# Recognition of isopentenyl-diphosphate Delta-isomerase by a minibinder

The target is a metazoan isopentenyl-diphosphate Delta-isomerase: MSASALDPIQESLLKEECILVDLKDNPVGHRSKRECHEWERIEGEGLLHRAFSVFLFDSSNKLLLQQRSDAKITFPGYFTNTCCSHPLFVSGETEGELGARRAARRKLNHELGIPLEQISLEDLHFITRIHYKARSHGEWGEHEIDYIFFIQKDVVLNMNPNEVQLCR

The starting binder has 67 residues: QKKLSAEEAFAYFFNEHGQFDEDTKRVLISLDDLEKLIKEIEDSDKDDKYFSIIYVIAKKMENFLKN

Modelled complex:
Amino acid sequence: MSASALDPIQESLLKEECILVDLKDNPVGHRSKRECHEWERIEGEGLLHRAFSVFLFDSSNKLLLQQRSDAKITFPGYFTNTCCSHPLFVSGETEGELGARRAARRKLNHELGIPLEQISLEDLHFITRIHYKARSHGEWGEHEIDYIFFIQKDVVLNMNPNEVQLCR
Amino acid sequence: QKKLSAEEAFAYFFNEHGQFDEDTKRVLISLDDLEKLIKEIEDSDKDDKYFSIIYVIAKKMENFLKN
Repeated sequence: MSASALDPIQESLLKEECILVDLKDNPVGHRSKRECHEWERIEGEGLLHRAFSVFLFDSSNKLLLQQRSDAKITFPGYFTNTCCSHPLFVSGETEGELGARRAARRKLNHELGIPLEQISLEDLHFITRIHYKARSHGEWGEHEIDYIFFIQKDVVLNMNPNEVQLCR
Repeated sequence: QKKLSAEEAFAYFFNEHGQFDEDTKRVLISLDDLEKLIKEIEDSDKDDKYFSIIYVIAKKMENFLKN
């Protein structure tokens, strides 16, 4: 409908289908990433999606942070958790904690270039789930059940030059 | 006080305490820096939901790294 002149990678990210959940983390549907972040829909339709956050520590207990995109409205260029994203509404990623764990491993590879053989699913330690709702700038916001994973391991990093636009 | 998202609050606190590594474009934060962050949150006496989330996660980091 409304065509965007944005970079195709950015458009593809907004079209990714997130898993909608209820407050008990039961799957109840799916919606695009764009819709899940529109405050009007969060408030009017109660959209709540599953997400994950990864905190990667090296063997010296140092936390690896990833830089926020320069295009972010608040705190552009600031560093935050190692990787945050969401499981996709696809086979293998809808299964609660295991689905989020699979998505986390996939995104660590795609965003940070960490070889998949360096990250097993068991290396990602599930810590807790948090329920988080906040209006961002303008008509954007966040409403998520966020799976928190910690991992401590020395890994090879190979950053994709487009990774700034892939981290949210 | 301005209301921050959890991601923004993490960005703020980690950048106040981290060491920037130009080669990797990463900020490394030590256990000592994490302990300072936890203390700053405790001393702030904030009831903000977002600071409570940061505090819980920071304490779990501390516990994870000490084990």

The site consists mostly of strands, with a hydrophobic surface that includes target F55, F57, L63 and F150. The binder's third helix lies on this surface, its second strand pairs with the backbone of target L63 and L65, and its first helix reaches target R68, F75, Y78 and Y132.

All structures and binding effects here are computed, not measured, and may be mistaken. Each design is compared with the parent sequence, the best one so far, and all swaps are in the binder.

## 1. R26Y

R26Y replaces a second-strand arginine that rests against target M159. With this swap, the binder's predicted hold on the target loosens. The variant has no reliable modelled placement, so contacts cannot explain the loss.

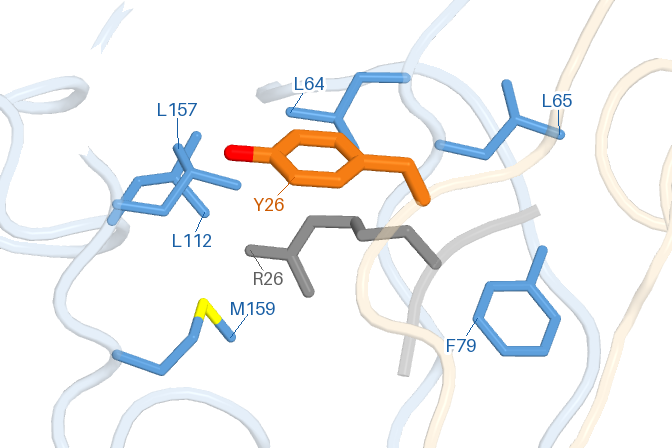
R26Y overlaid on the parent's pose near target L64, L157 and M159, with the old side chain gray, the new one orange and target residues blue. These views use one predicted model apiece and draw its polar contacts as dashes; a bond that most other predictions lack is treated as absent in the text.

## 2. S5T+V27R

Binder S5, in the opening loop, touches target Y132, while V27 pairs with the backbone of target L65 and lies against L65 and F79. Relative to the parent sequence, S5T+V27R is predicted to be very detrimental to binding. No dependable pose emerges. A charge among hydrophobic side chains may be costly, but this design cannot separate the swaps.

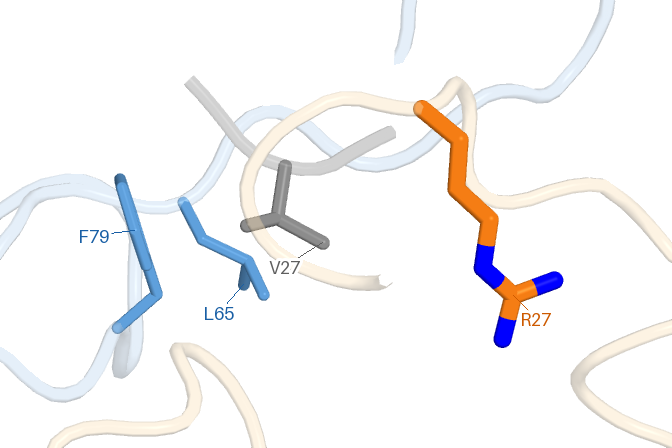
V27R overlaid on the parent's pose beside target L65 and F79.

## 3. M61Q

Binder M61, in the third helix, nestles among target F55, F57, L63 and F150. The M61Q variant is expected to bind far less avidly than the parent sequence. Its position on the target is uncertain. Glutamine is similar in length, but its amide would probably shed water here without finding hydrogen-bond partners.

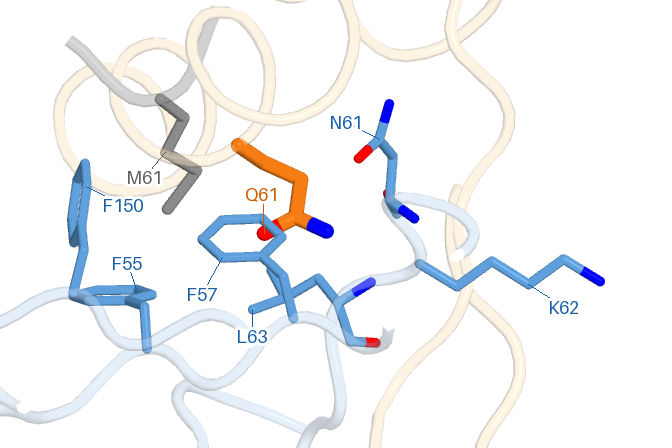
M61Q overlaid on the parent's pose among target F55, F57, L63 and F150.

## 4. F64L

A turn further along, binder F64 contacts target F57, H125, F150, I151 and Q152. With F64L, the binder is predicted to bind much less tightly. It finds no well-defined pose. Leucine remains hydrophobic, which suggests that the ring's reach and flat face matter.

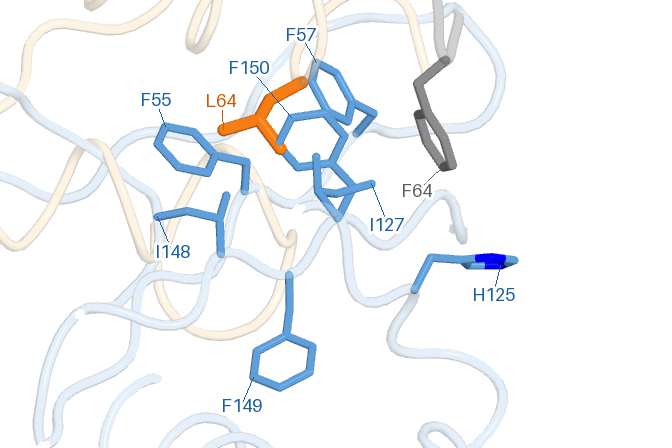
F64L overlaid on the parent's pose near target F57, H125 and F150.

## 5. E8N+F64I

Binder E8, in the first helix, hydrogen-bonds to target T74 and touches F75, while binder F64 occupies the patch around target F57 and F150. With E8N+F64I, predicted binding weakens sharply. The modelled arrangement is unreliable. Loss of the ring could suffice, as with F64L, leaving the effect of E8N unknown.

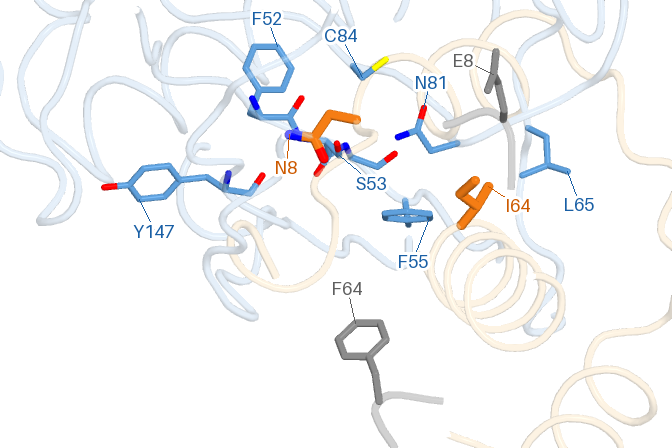
E8N+F64I overlaid on the parent's pose, with target F55, L65, N81 and C84 among the residues drawn.

## 6. E7K+R26Y

Binder E7, in the first helix, forms a salt bridge with target R68, contacts T80 and C84, and makes a backbone hydrogen bond to T80. Binder R26 touches target M159. With E7K+R26Y, the computed hold loosens. No trustworthy pose results. Lysine might repel target R68, but R26Y is already unfavorable alone.

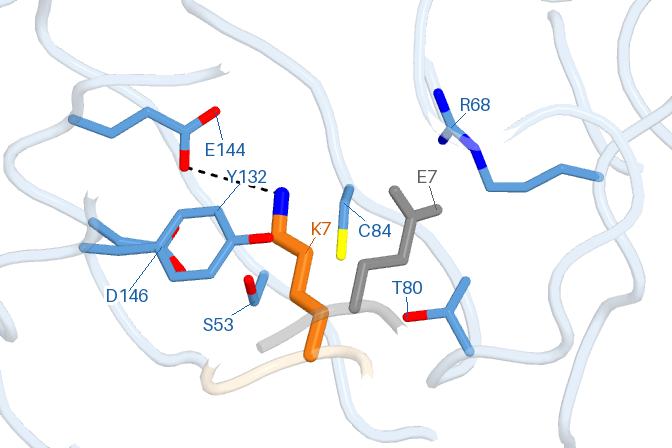
E7K with target R68, T80, C84 and E144.

## 7. L4M

Binder L4, in the opening loop, only grazes target F75. L4M is predicted to be about neutral for binding, and the parent sequence stays. Methionine settles against target F75, while binder A11 loses contact with target Y78. The gain and loss may offset each other.

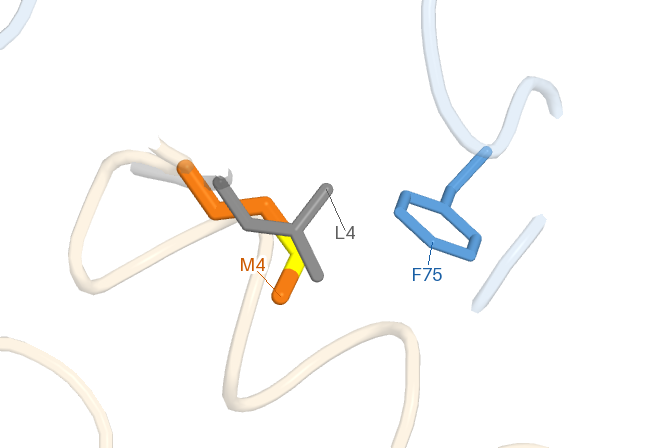
L4M beside target F75.

## 8. N15G

Binder N15, in the first helix, lies against target Y78 and F79 and hydrogen-bonds to the F79 backbone. The N15G variant is predicted to bind less avidly than the parent sequence. Its placement is unresolved. Glycine has no side chain to make those contacts and may also destabilize the helix.

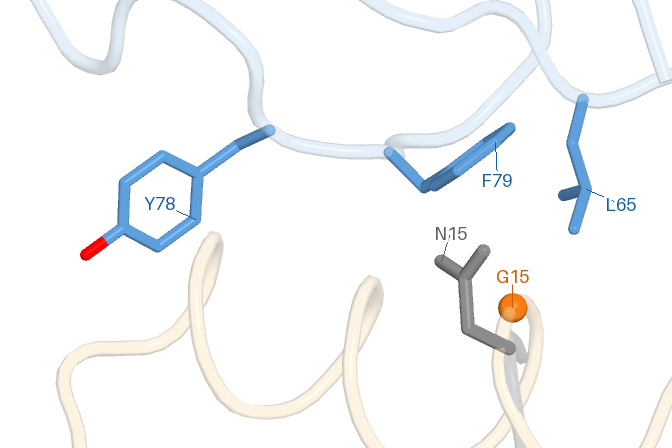
N15G with target L65, Y78 and F79.

## 9. A6V

Binder A6, early in the first helix, touches target Y132. With A6V, the modelled binder appears to bind more tightly, and the swap enters the parent sequence. Valine reaches target F55 and I148. Binder A11 gains a backbone hydrogen bond to target T80, and binder F14 and I57 meet target T80 and I130, respectively. The added methyl groups plausibly fill spare hydrophobic space.

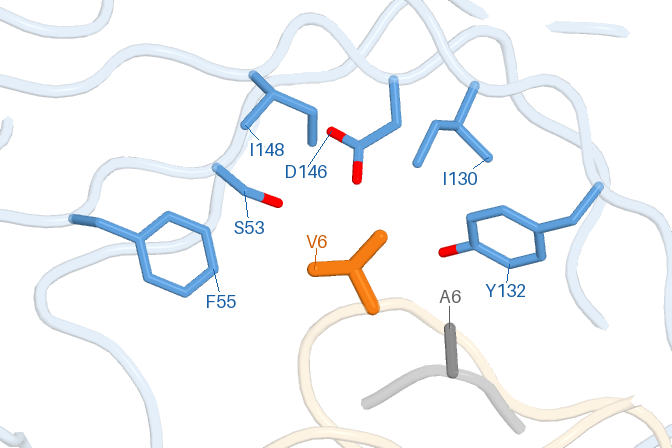
A6V among target F55, I130, Y132 and I148.

## 10. L4Q

In the new parent sequence, binder L4 rests against target F75. With L4Q, predicted binding weakens. Glutamine merely brushes target A134 and R135. Binder V6 shifts from target F55 to I130 and Y132, binder K3 leaves target A134, and binder E8 loses its hydrogen bond to target T74. Since methionine is tolerated, a nonpolar side chain may help seat this loop.

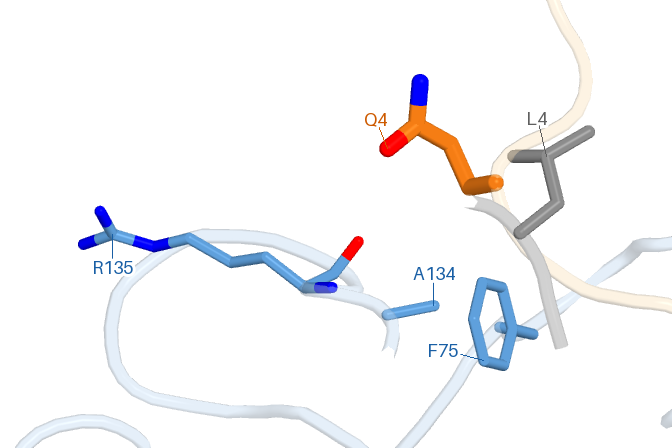
L4Q with target F75, A134 and R135.

## 11. Y12F+F20M

Binder Y12, in the first helix, contacts target F75, and F20, in the first strand, contacts target L65 and F79. With Y12F+F20M, the binder's hold is expected to loosen. F12 keeps its partner, M20 touches target F79 and R168, and binder K3 leaves target A134. Lost packing against target L65 may matter, although the missing hydroxyl could also contribute.

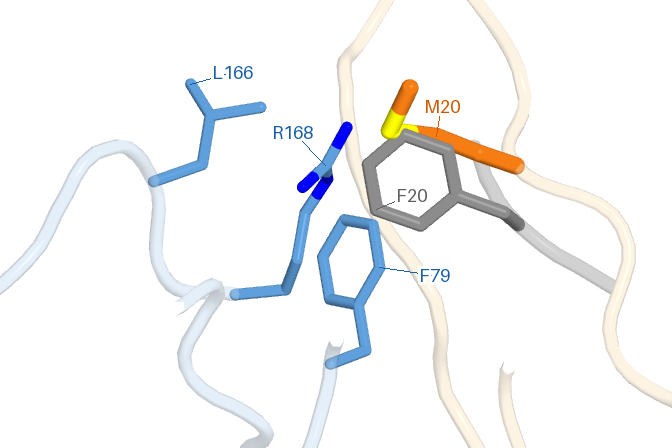
F20M near target F79, L166 and R168, with the parent overlaid on the variant's pose.

## 12. S5T

S5T adds a methyl group to the loop serine that touches target Y132. Relative to the parent sequence, it is predicted to be detrimental to binding. Threonine meets target E142 instead, and binder K3, V6 and E7 lose packing with target A134, F55 and T80, respectively. Binder K25 also comes against the like-charged target R168. A branched residue just before the helix may disturb its seating.

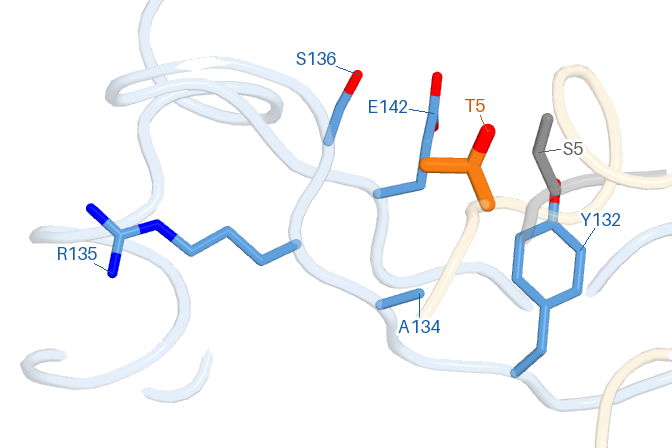
S5T with target Y132, A134 and E142.

## 13. I29H+M61L

Binder I29, in the second strand, now only skims target F57, N61 and L63, while binder M61 sits against target F55, F57 and F150. The I29H+M61L variant is expected to bind far less avidly than the parent sequence. No convincing pose is found. Histidine's polarity, leucine's branched shape or both could be responsible.

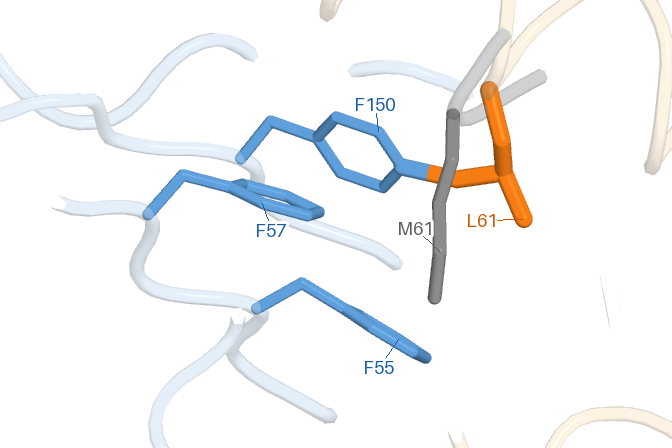
M61L among target F55, F57 and F150.

## 14. V27Y+L28V

In this parent, binder V27 pairs with the backbone of target L63 and touches L65, while binder L28 contacts target K62. With V27Y+L28V, the modelled binder appears to bind more tightly, and both swaps are carried forward.

Y27 lies against target F79 and pairs with the L65 backbone, binder I29 pairs with target L63, and V28 stays on target K62. This restores the starting strand pairing, possibly helped by aromatic packing, though neither swap is tested alone. The gain comes despite losing a salt bridge from binder R26 to target D58 and the contacts of binder K3 and V6 with target A134 and F55.

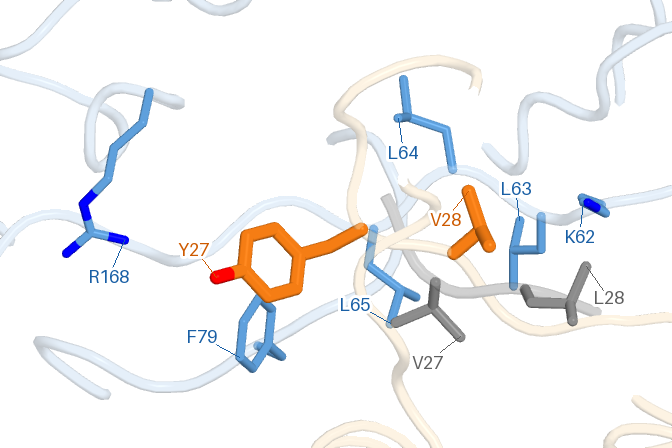
V27Y+L28V near target K62, L63, L65 and F79, with the parent overlaid on the variant's pose.

## 15. N15H

Binder N15 still contacts target Y78 and F79 and hydrogen-bonds to the F79 backbone. With N15H, predicted binding improves, and the swap is kept. Histidine retains only the contact with target Y78. Its ring may suit that aromatic neighbor, but the contacts alone do not explain the gain.

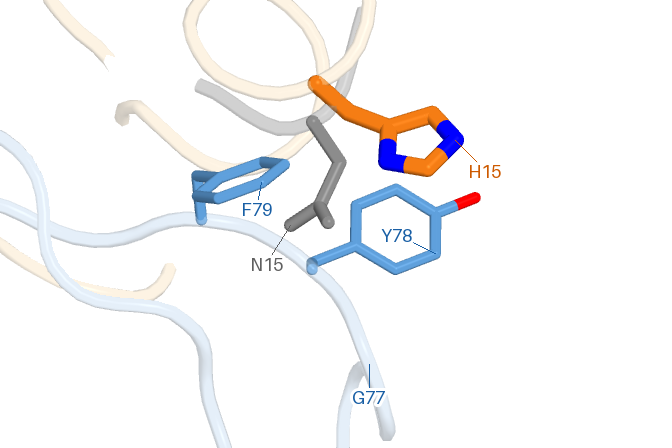
N15H beside target G77, Y78 and F79.

## 16. E7K+M61I

Binder E7 forms its salt bridge with target R68 and touches T80 and C84, while binder M61 contacts target F55, F57 and F150. With E7K+M61I, the computed hold loosens. Isoleucine keeps the same partners. Lysine turns to target Y132 and forms salt bridges with E142 and E144, and binder E8 loses its hydrogen bond to target T74. The new charge pairs may be poor substitutes, or isoleucine may fit less well.

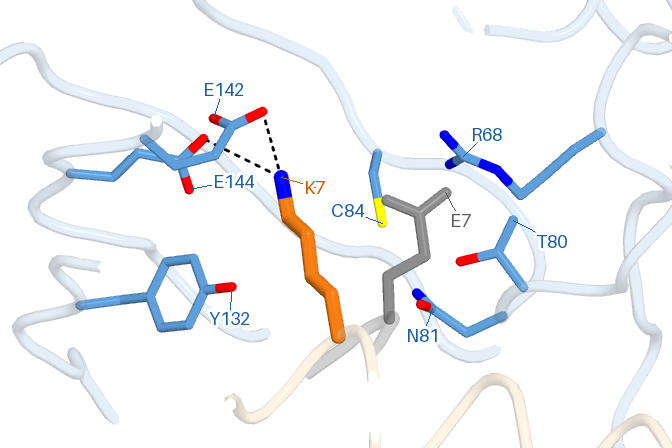
E7K with target R68, Y132, E142 and E144.

## 17. F10I+I29M

Binder F10, in the first helix, has no consistent target contact in this parent. Binder I29 pairs with the backbone of target L63 and touches L65. F10I+I29M is predicted to be beneficial for binding, and both swaps join the parent sequence.

I10 reaches target F55, T80 and N81, while M29 adds side-chain contact with target L63. Binder V6 meets target Y132, binder F14 moves from target T80 to F55, and binder H15 hydrogen-bonds to the target F79 backbone. Binder A11 leaves target F75, and binder D21 escapes the like charge of target D58. Better shape matching is plausible, but the credit cannot be divided.

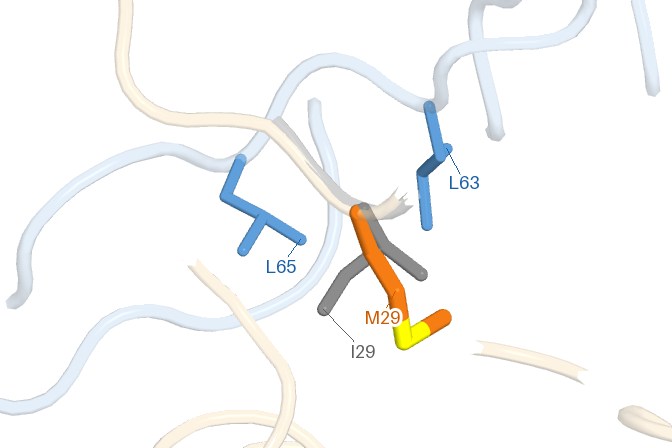
I29M beside target L63 and L65.

## 18. S5T

Binder S5 now makes only glancing contact with target Y132, A134 and E142. The S5T variant is expected to bind far less avidly than the parent sequence. Threonine presses against target Y132 and E142, and binder F64 gains target I151. However, binder L4 leaves target F75, and binder E8 loses its hydrogen bond and packing with target T74. The extra bulk seems to displace neighboring contacts.

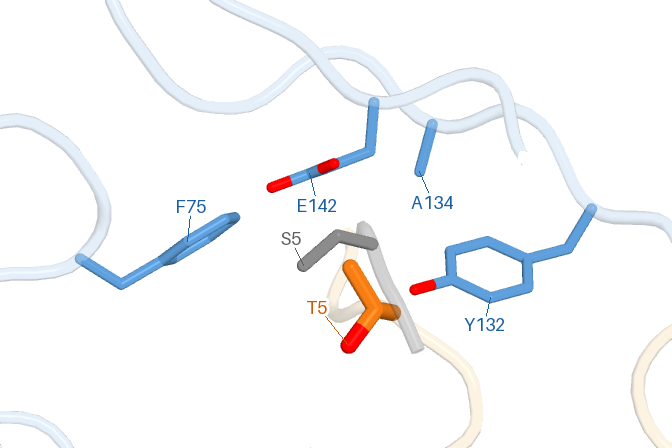
S5T with target F75, Y132, A134 and E142.

## 19. D23E

Binder D23, in the loop between the strands, lightly touches target K62. With D23E, the binder is predicted to bind much less tightly, and the swap is dropped. Glutamate finds no lasting partner, binder D21 loses its packing against target K62, and binder R26 gains a hydrogen bond to the target V155 backbone. Aspartate may shape the turn better, though the contacts hardly explain so large a loss.

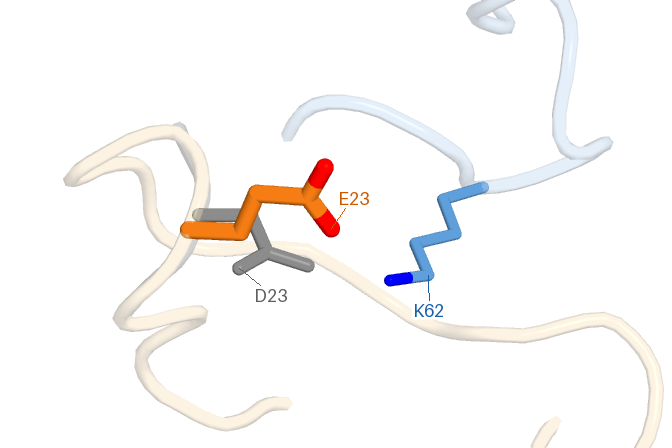
D23E near target K62.

## What the target wants from a binder

The best sequence, predicted to bind far better than the start, comes from design 17 and carries A6V+F10I+N15H+V27Y+L28V+I29M: QKKLSVEEAIAYFFHEHGQFDEDTKRYVMSLDDLEKLIKEIEDSDKDDKYFSIIYVIAKKMENFLKN

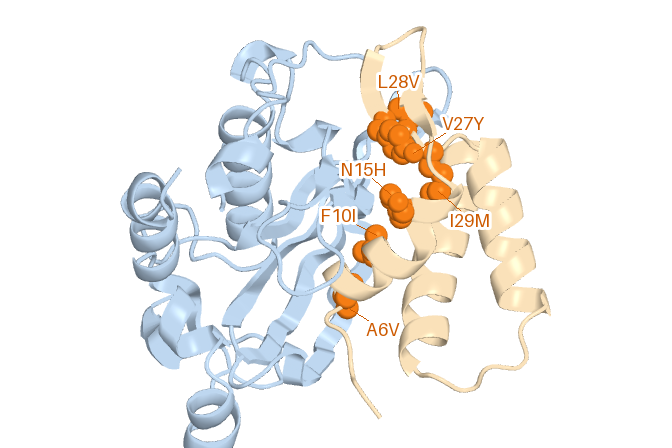
The whole final complex, with the target pale blue, the binder pale orange and side chains that differ from the start as orange spheres.

The predictions favor a hydrophobic third helix over target F55, F57 and F150, with methionine at binder position 61 and an aromatic ring at 64. They also favor a strand paired with the backbone of target L63 and L65, carrying binder Y27, V28 and M29, although each of these arrives in a double swap.

In the binder's first helix, the preferred residues are compact and hydrophobic at 6 and, with less certainty, 10, with histidine at 15 beside target Y78. Binder E7 and E8 supply polar links to target R68 and T74. The binder's loops do best with a nonpolar residue at 4, serine at 5 and aspartate at 23.

The predictions disfavor glutamine at binder positions 4 and 61, glycine at 15, tyrosine at 26 and a smaller aliphatic residue at 64. Positive charge at 7 or 27 is suspect, but only on the evidence of double swaps. Even a single added carbon at loop position 5 or 23 can carry a large predicted cost.